# Binder mutations along the RadC interface

A glutamate on one helix of the clostridial DNA repair protein RadC met the first helix of an 89-residue minibinder, pairing with an arginine beside a hydrophobic patch. All structures were computed, and each reported change in binding reflects a model's assessment of the interface rather than a measurement.

Target sequence: MKKRVMCVHTELVREGSVLYEGKDGNTGITTTEEAAGFAASFFGKQDKELLYVCAVNGELEPVLMELVAKGSKNVCYAEPADIFKSAILANAYGIFCFHNHPGGRAKASKEDIDLTARLEACGVMLGIPLLDHIIISSQGEVYSIKEQDEEKLNETMSRMFDKKKQ

Starting binder: LRGGEISSFALIPKLRVAMARADVAGDPRALRELDRLRRQARALLRRGRNATVLVEEFNAVLERAFGSFVHDPAELLFIPPEEYRRRRQ

This is the structural model for those sequences.
């Protein structure tokens, strides 16, 4: 009995591009403020949550921006595989995740924090770290989960590693 | 692919995973050392600076806390010298 095995390769399909001008001609993203500044133009007036992934190269320059999830309730149910897929294909150094809260403040929910911890662990294992998860409000408010929810992230990460022993 | 530098953005997630391992292992010394390094990396991040200066100490804490296990997931936390040291001319 013989089976046909497909021979394939994988590649990203480019749907368009944007011009990115860095600070003082430097296109690397080195601060939370720079990351939020890059992402801000991708969030217009929206009545839905959008989740974007930005992959960066070894110079921390954005090389892609992908809309991964669009929902009327909560994009925090996006799977790690969907979040990392384009970055893997791009051989990225790391990723940023961005989402908005259309009718609320930029403050992170418990679900946002849980997703962030899970993506941090996945990113370390893949060698493509999650550099930050940033929430942008419709009013331009910026919330870095990595910086503002450190203790909750630490606790959540520990629970993920200790689940079998509880 | 610029060698010789480690981003503060990238080191902080590794520190958090290492801290979780130290906490589960009941190793409060390693946890304190890793948390101090995380705070230093955060300060560097706020200044827009990389965290390369912290890597040797980070690796030393990993070796002391987790040992040298073949096929141990902690190996994914180590930052090889070629990633943060400049080559000699």
């Amino acid at each position: 009995m013989k089976k046909r095995v497909m021979c394939v390769h994988t590649e990203l399909v480019r749907e368009g591009s944007v011009l990115y001008e860095g600070k003082d001609g430097n296109t690397g993203i080195t601060t939370t403020e720079e990351a939020a500044g890059f992402a801000a133009s991708f969030f217009g007036k929206q009545d839905k949550e959008l989740l974007y992934v930005c992959a960066v190269n070894g110079e921390l320059e954005p090389v892609l921006m992908e809309l991964v999830a669009k929902g009327s309730k909560n994009v925090c149910y996006a799977e790690p595989a969907d979040i990392f897929k384009s970055a893997i294909l791009a051989n990225a150094y790391g990723i940023f995740c961005f989402h908005n809260h259309p009718g609320g403040r930029a403050k992170a929910s418990k679900e946002d924090i849980d997703l962030t911890a899970r993506l941090e662990a996945c990113g370390v294992m893949l060698g493509i770290p999650l550099l930050d998860h940033i929430i942008i409000s419709s009013q331009g408010e910026v919330y870095s989960i990595k910086e503002q929810d450190e203790e909750k992230l630490n606790e959540t990460m520990s629970r993920m590693f200790d689940k079998k022993k509880q | 692919l610029r060698g010789g530098e480690i981003s503060s953005f990238a080191l902080i997630p590794k520190l958090r995973v290492a801290m979780a391992r130290a906490d589960v292992a009941g190793d409060p010394r390693a946890l304190r050392e890793l948390d101090r390094l995380r705070r230093q990396a955060r300060a560097l991040l706020r200044r827009g600076r990389n965290a390369t200066v912290l890597v040797e100490e980070f690796n030393a804490v990993l070796e002391r806390a987790f040992g040298s296990f073949v096929h141990d997931p902690a190996e994914l936390l180590f930052i090889p010298p070629e990633e943060y040291r400049r080559r000699r001319q």

Each trial was compared with the parent sequence, the best design up to that point. Residues numbered above 89 are the target's, and the rest are the binder's unless marked otherwise.

## The first helix and its flanks

Ala10Asn replaced a small side chain resting against Tyr93. Predicted binding fell, and the variant had no reliable pose. A polar amide may have been poorly suited to this aromatic contact.

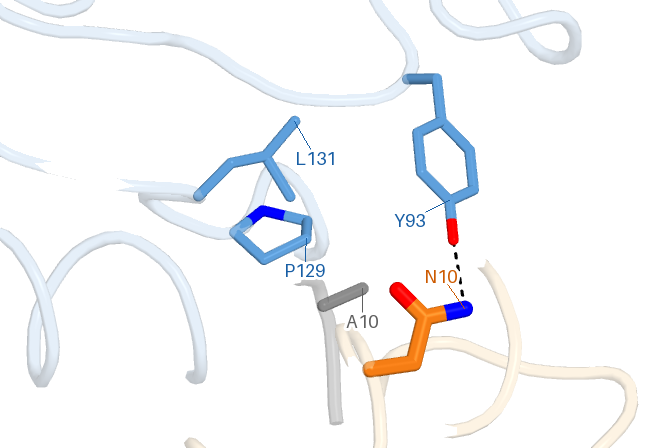
Ala10Asn near Tyr93, Pro129 and Leu131, with the old side chain gray, the new one orange and target residues blue. Only one of the repeated predictions is pictured each time, with dashes for its possible hydrogen bonds; the text counts only contacts that most of the models share.

Ile6Met/Pro13Ile changed a loop residue grazing Tyr93 and a proline lying against Glu120. The variant's predicted affinity decreased sharply, and it could not be placed with confidence. Isoleucine may have crowded the glutamate, although neither mutation was tested alone.

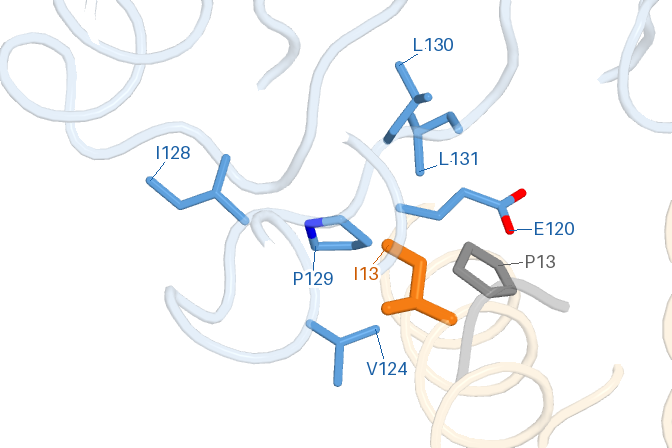
Pro13Ile, overlaid on the parent's pose, near Glu120, Val124 and Leu130.

Val24Tyr/Leu45Lys altered a valine contacting Phe161 and Asp162 and a leucine brushing the target's Thr30, Thr31, Lys146 and Glu147. With both mutations, binding would probably be severely compromised. No dependable pose emerged, so either the added bulk or the new charge could have been responsible.

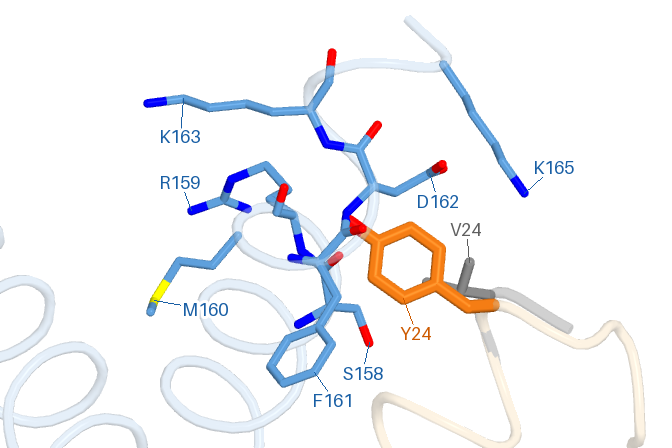
Val24Tyr, overlaid on the parent's pose, near Ser158, Phe161 and Asp162.

Ile12Thr shortened a side chain packed against Lys146. The variant was predicted to bind less well. Thr12 still reached the lysine, but Arg42 stopped packing against Glu147, and Leu76 left Met125. Threonine probably offered less nonpolar surface to the lysine's aliphatic stem.

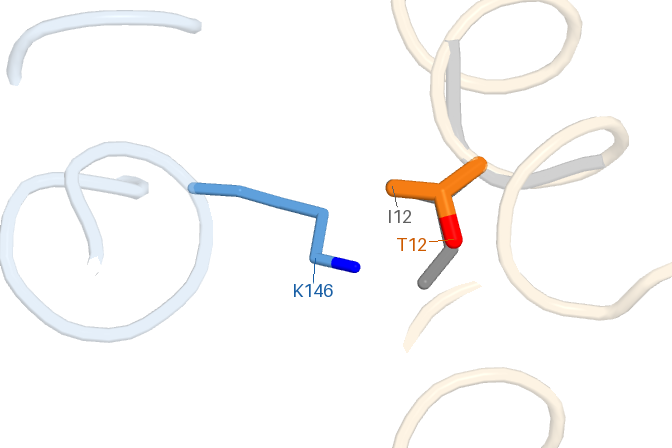
Ile12Thr beside Lys146.

## The third helix

Val53Ile enlarged a residue with no persistent target contact. Carrying it, the binder formed a much stronger modelled interaction, and the variant became the parent sequence. Ile53 also stayed off the target, but Val24 gained Ser158, Ala74 gained Val124, and Leu77 replaced Leu76 against Met125. The extra carbon may have improved packing within the binder, indirectly adjusting its binding face.

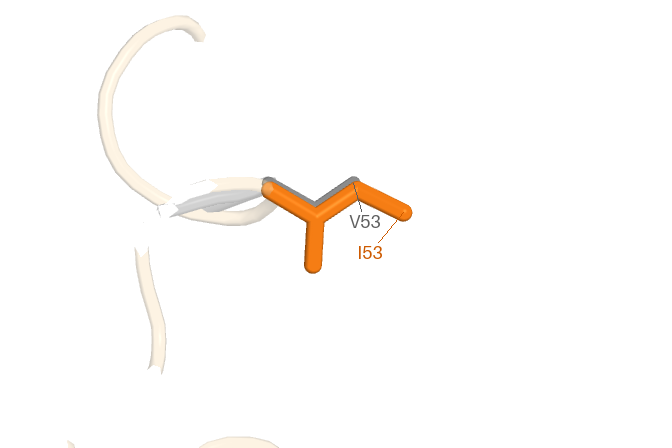
Val53Ile, with no target residue close enough to be drawn.

## Around Val124 and Tyr93

Leu1Arg/Val17Trp changed the terminal leucine, which touched Tyr93 and shared a backbone hydrogen bond with the target's Gly58, and a valine seated on Val124 and Met157. Predicted binding moved steeply downward, leaving no credible pose. Tryptophan may have been too large for the hydrophobic patch, though the arginine could also have contributed.

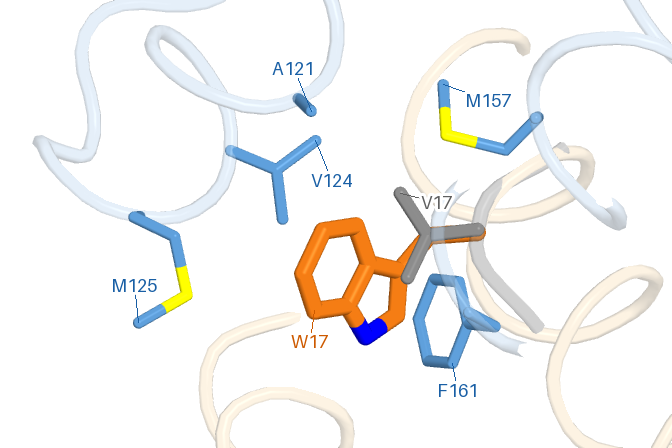
Val17Trp among Val124, Met125, Met157 and Phe161.

Pro13Ser/Lys14Tyr replaced the proline against Glu120 and a lysine that scarcely reached Val124. Predicted affinity increased, and both mutations were carried forward. Ser13 hydrogen-bonded to Glu120, Lys146 and the Leu130 backbone, while Tyr14 packed against Val124, although Leu1 lost its contacts. A small hydroxyl plausibly suited the polar groups, and a ring the nonpolar valine, but their contributions were not separated.

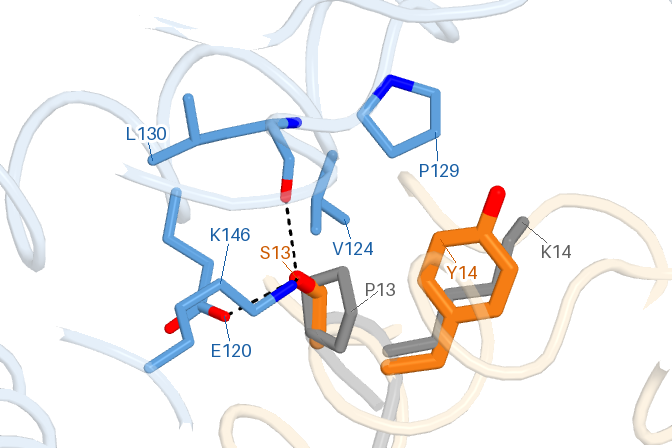
Pro13Ser/Lys14Tyr with Glu120, Val124, Leu130 and Lys146.

Ile6Val/His71Phe altered the residue grazing Tyr93 and a strand histidine with no lasting target contact. Together they would probably improve binding, and the pair entered the parent sequence. Neither new side chain added a contact, but Leu1 regained Tyr93 and the target's Gly58, and Tyr14 reached Pro129, while Ala20 and Val24 left Ser158. The benefit was presumably indirect.

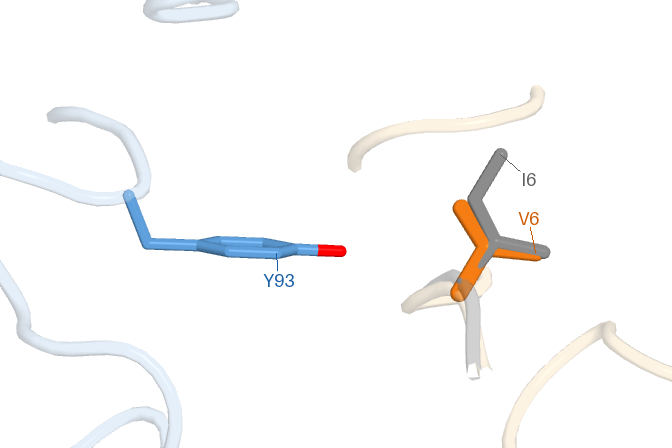
Ile6Val beside Tyr93.

## The acidic face

Tyr14Phe/Arg42Glu changed the ring on Val124 and Pro129 and an arginine that formed a salt bridge with Glu150, touched Glu147 and hydrogen-bonded to the Lys146 backbone. The variant bound worse in the model. Phe14 kept both ring contacts, whereas Glu42 lost the arginine's interactions and placed a negative charge near Glu150. Repulsion was the likelier cause, though it was not isolated.

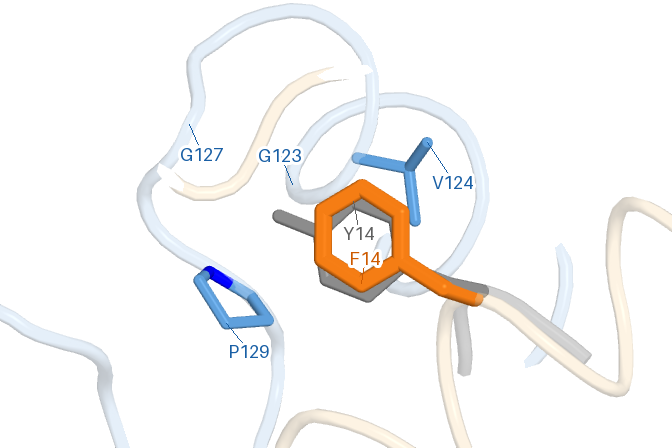
Tyr14Phe near Val124 and Pro129.

Arg16Ala/Asp23Gln removed an aspartate hydrogen-bonded to Ser158 and an arginine that paired with Glu120, hydrogen-bonded to Asn154 and lay along Leu153 and Met157. The resulting interaction was predicted to be weaker than the parent's. Ala16 made only glancing contacts, and Gln23 touched Ser158 without the hydrogen bond. The loss of polar partners at either position could have mattered.

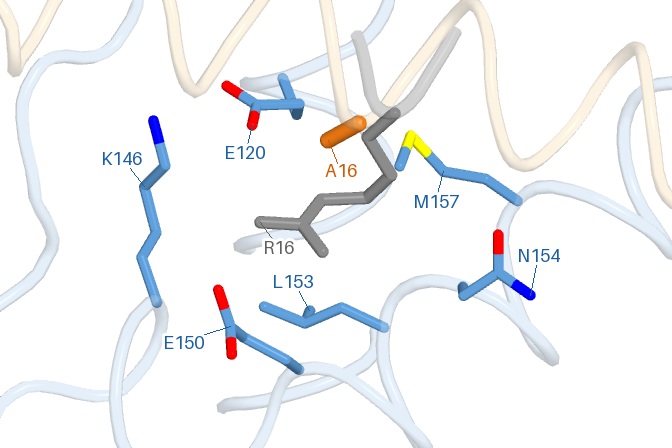
Arg16Ala near Glu120, Leu153, Asn154 and Met157.

## The Gly127 loop

Leu77Met exchanged a strand residue resting on Gly127. Predicted binding showed essentially no shift, and leucine was retained. Met77 only skimmed the stretch from Val124 to Gly127, suggesting that this peripheral contact contributed little.

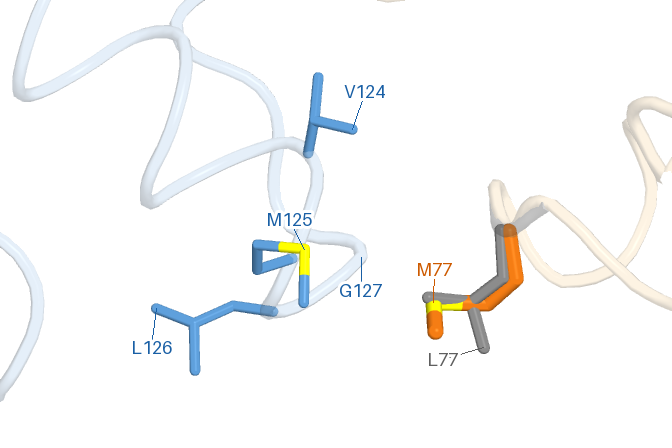
Leu77Met beside Val124, Met125, Leu126 and Gly127.

## Glu120 and the surrounding contacts

Ser13Leu/Arg16Tyr replaced both polar partners of Glu120, the hydrogen-bonding serine and the salt-bridging arginine. Predicted affinity dropped greatly, and no trustworthy pose remained. Leucine's side chain could not supply serine's hydrogen bonds and, like isoleucine earlier, may have been too bulky, while tyrosine lacked the positive charge.

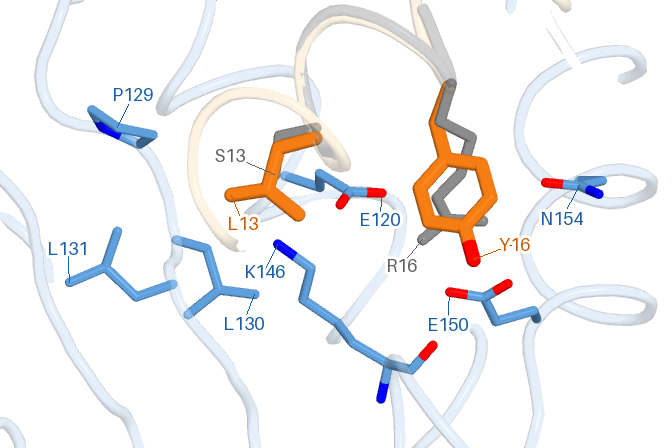
Ser13Leu/Arg16Tyr, overlaid on the parent's pose, near Glu120, Leu130 and Lys146.

Val6Phe/Glu75Met changed two loop residues in marginal contact with Tyr93 and Gly127, respectively. These mutations would be expected to impair binding. Both new side chains remained marginal, while Leu1 and Ala10 lost Tyr93 and Leu1 lost its backbone bond to the target's Gly58. The added hydrophobic bulk apparently found nothing to fill and may have disturbed neighboring contacts.

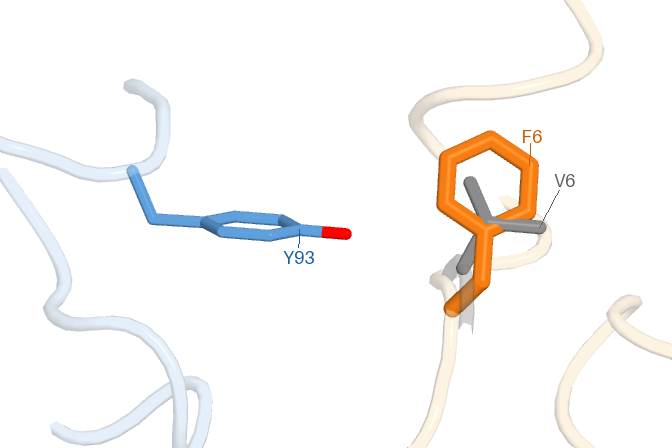
Val6Phe beside Tyr93.

Arg16Tyr/Asp35Glu changed the arginine paired with Glu120 and an aspartate that just reached Asn154. The variant was computed to bind more weakly. Tyr16 packed against Glu120, Lys146, Leu153 and Met157 and hydrogen-bonded to the Lys146 backbone, while Glu35 made no consistent contact. Packing probably could not replace the salt bridge. Because tyrosine allowed a pose here, Ser13Leu was implicated in the earlier, larger loss.

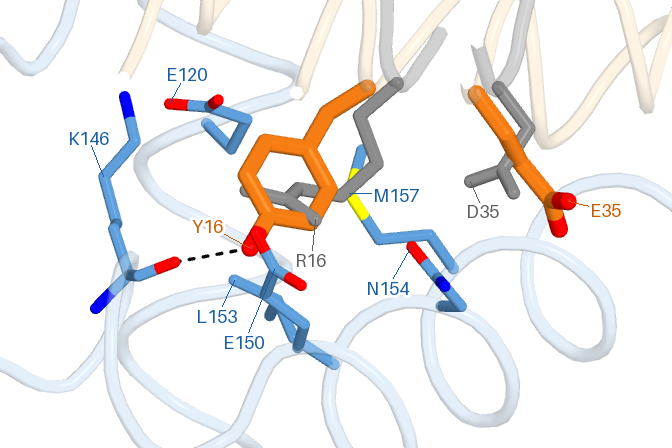
Arg16Tyr/Asp35Glu near Glu120, Lys146, Asn154 and Met157.

Ala10Val/Arg42Tyr altered the alanine against Tyr93 and Pro129 and the arginine paired with Glu150. With them, the binder formed a weaker predicted interaction than the parent sequence. Val10 kept both contacts, and Tyr42 hydrogen-bonded to the Lys146 and Glu147 backbones but could not form the salt bridge. As with Arg42Glu, losing the positive charge may have been costly, though valine's share was unresolved.

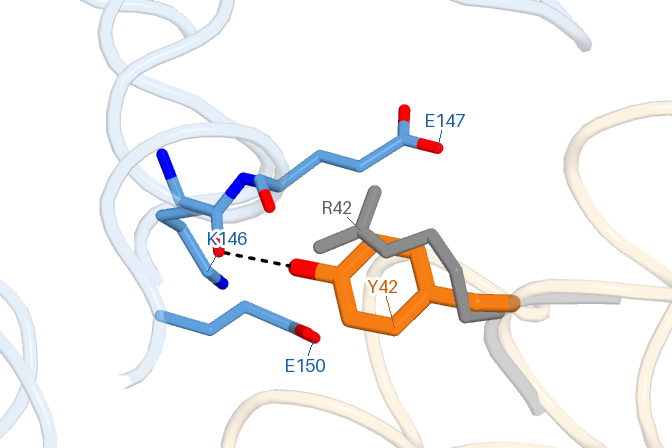
Arg42Tyr near Lys146, Glu147 and Glu150.

## What the predictions favored at this site

The best design carried Ile6Val/Pro13Ser/Lys14Tyr/Val53Ile/His71Phe. It had a confidently modelled interface and far better predicted binding than the starting binder.

Final binder: LRGGEVSSFALISYLRVAMARADVAGDPRALRELDRLRRQARALLRRGRNATILVEEFNAVLERAFGSFVFDPAELLFIPPEEYRRRRQ

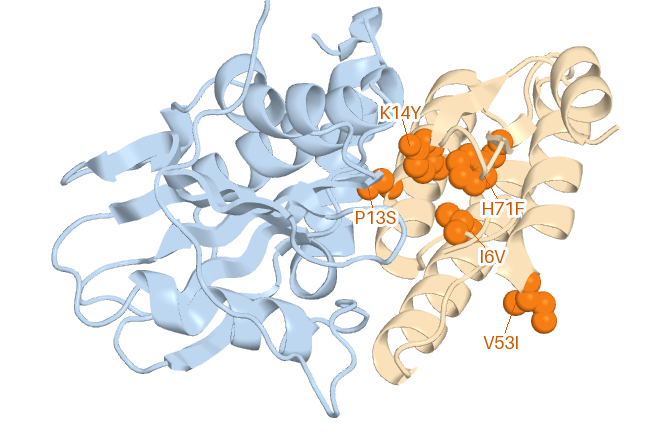
The final complex, with the target pale blue, the binder pale orange and side chains that differ from the start as orange spheres.

The first helix carried most of the interface. Phe9, never mutated, lay against the target's Thr30, Thr31, Phe96 and Leu131. The predictions favored alanine at position 10 against Tyr93, isoleucine over threonine at 12, a small hydrogen-bonding residue at 13, and an aromatic ring at 14 over Val124 and Pro129. Compact nonpolar residues at 17, 20 and 24 covered the patch around Met157 and Phe161.

The target's acidic residues were best met by arginines, with Arg16 at Glu120 and Arg42 at Glu150, supported in the final model by Arg38 and Arg46. Away from the interface, isoleucine was strongly favored over valine at 53.

The changes to avoid, inferred mostly from paired mutations, were bulky side chains at 13, 17 or 24, a polar amide at 10, and loss of the positive charge at 16 or 42.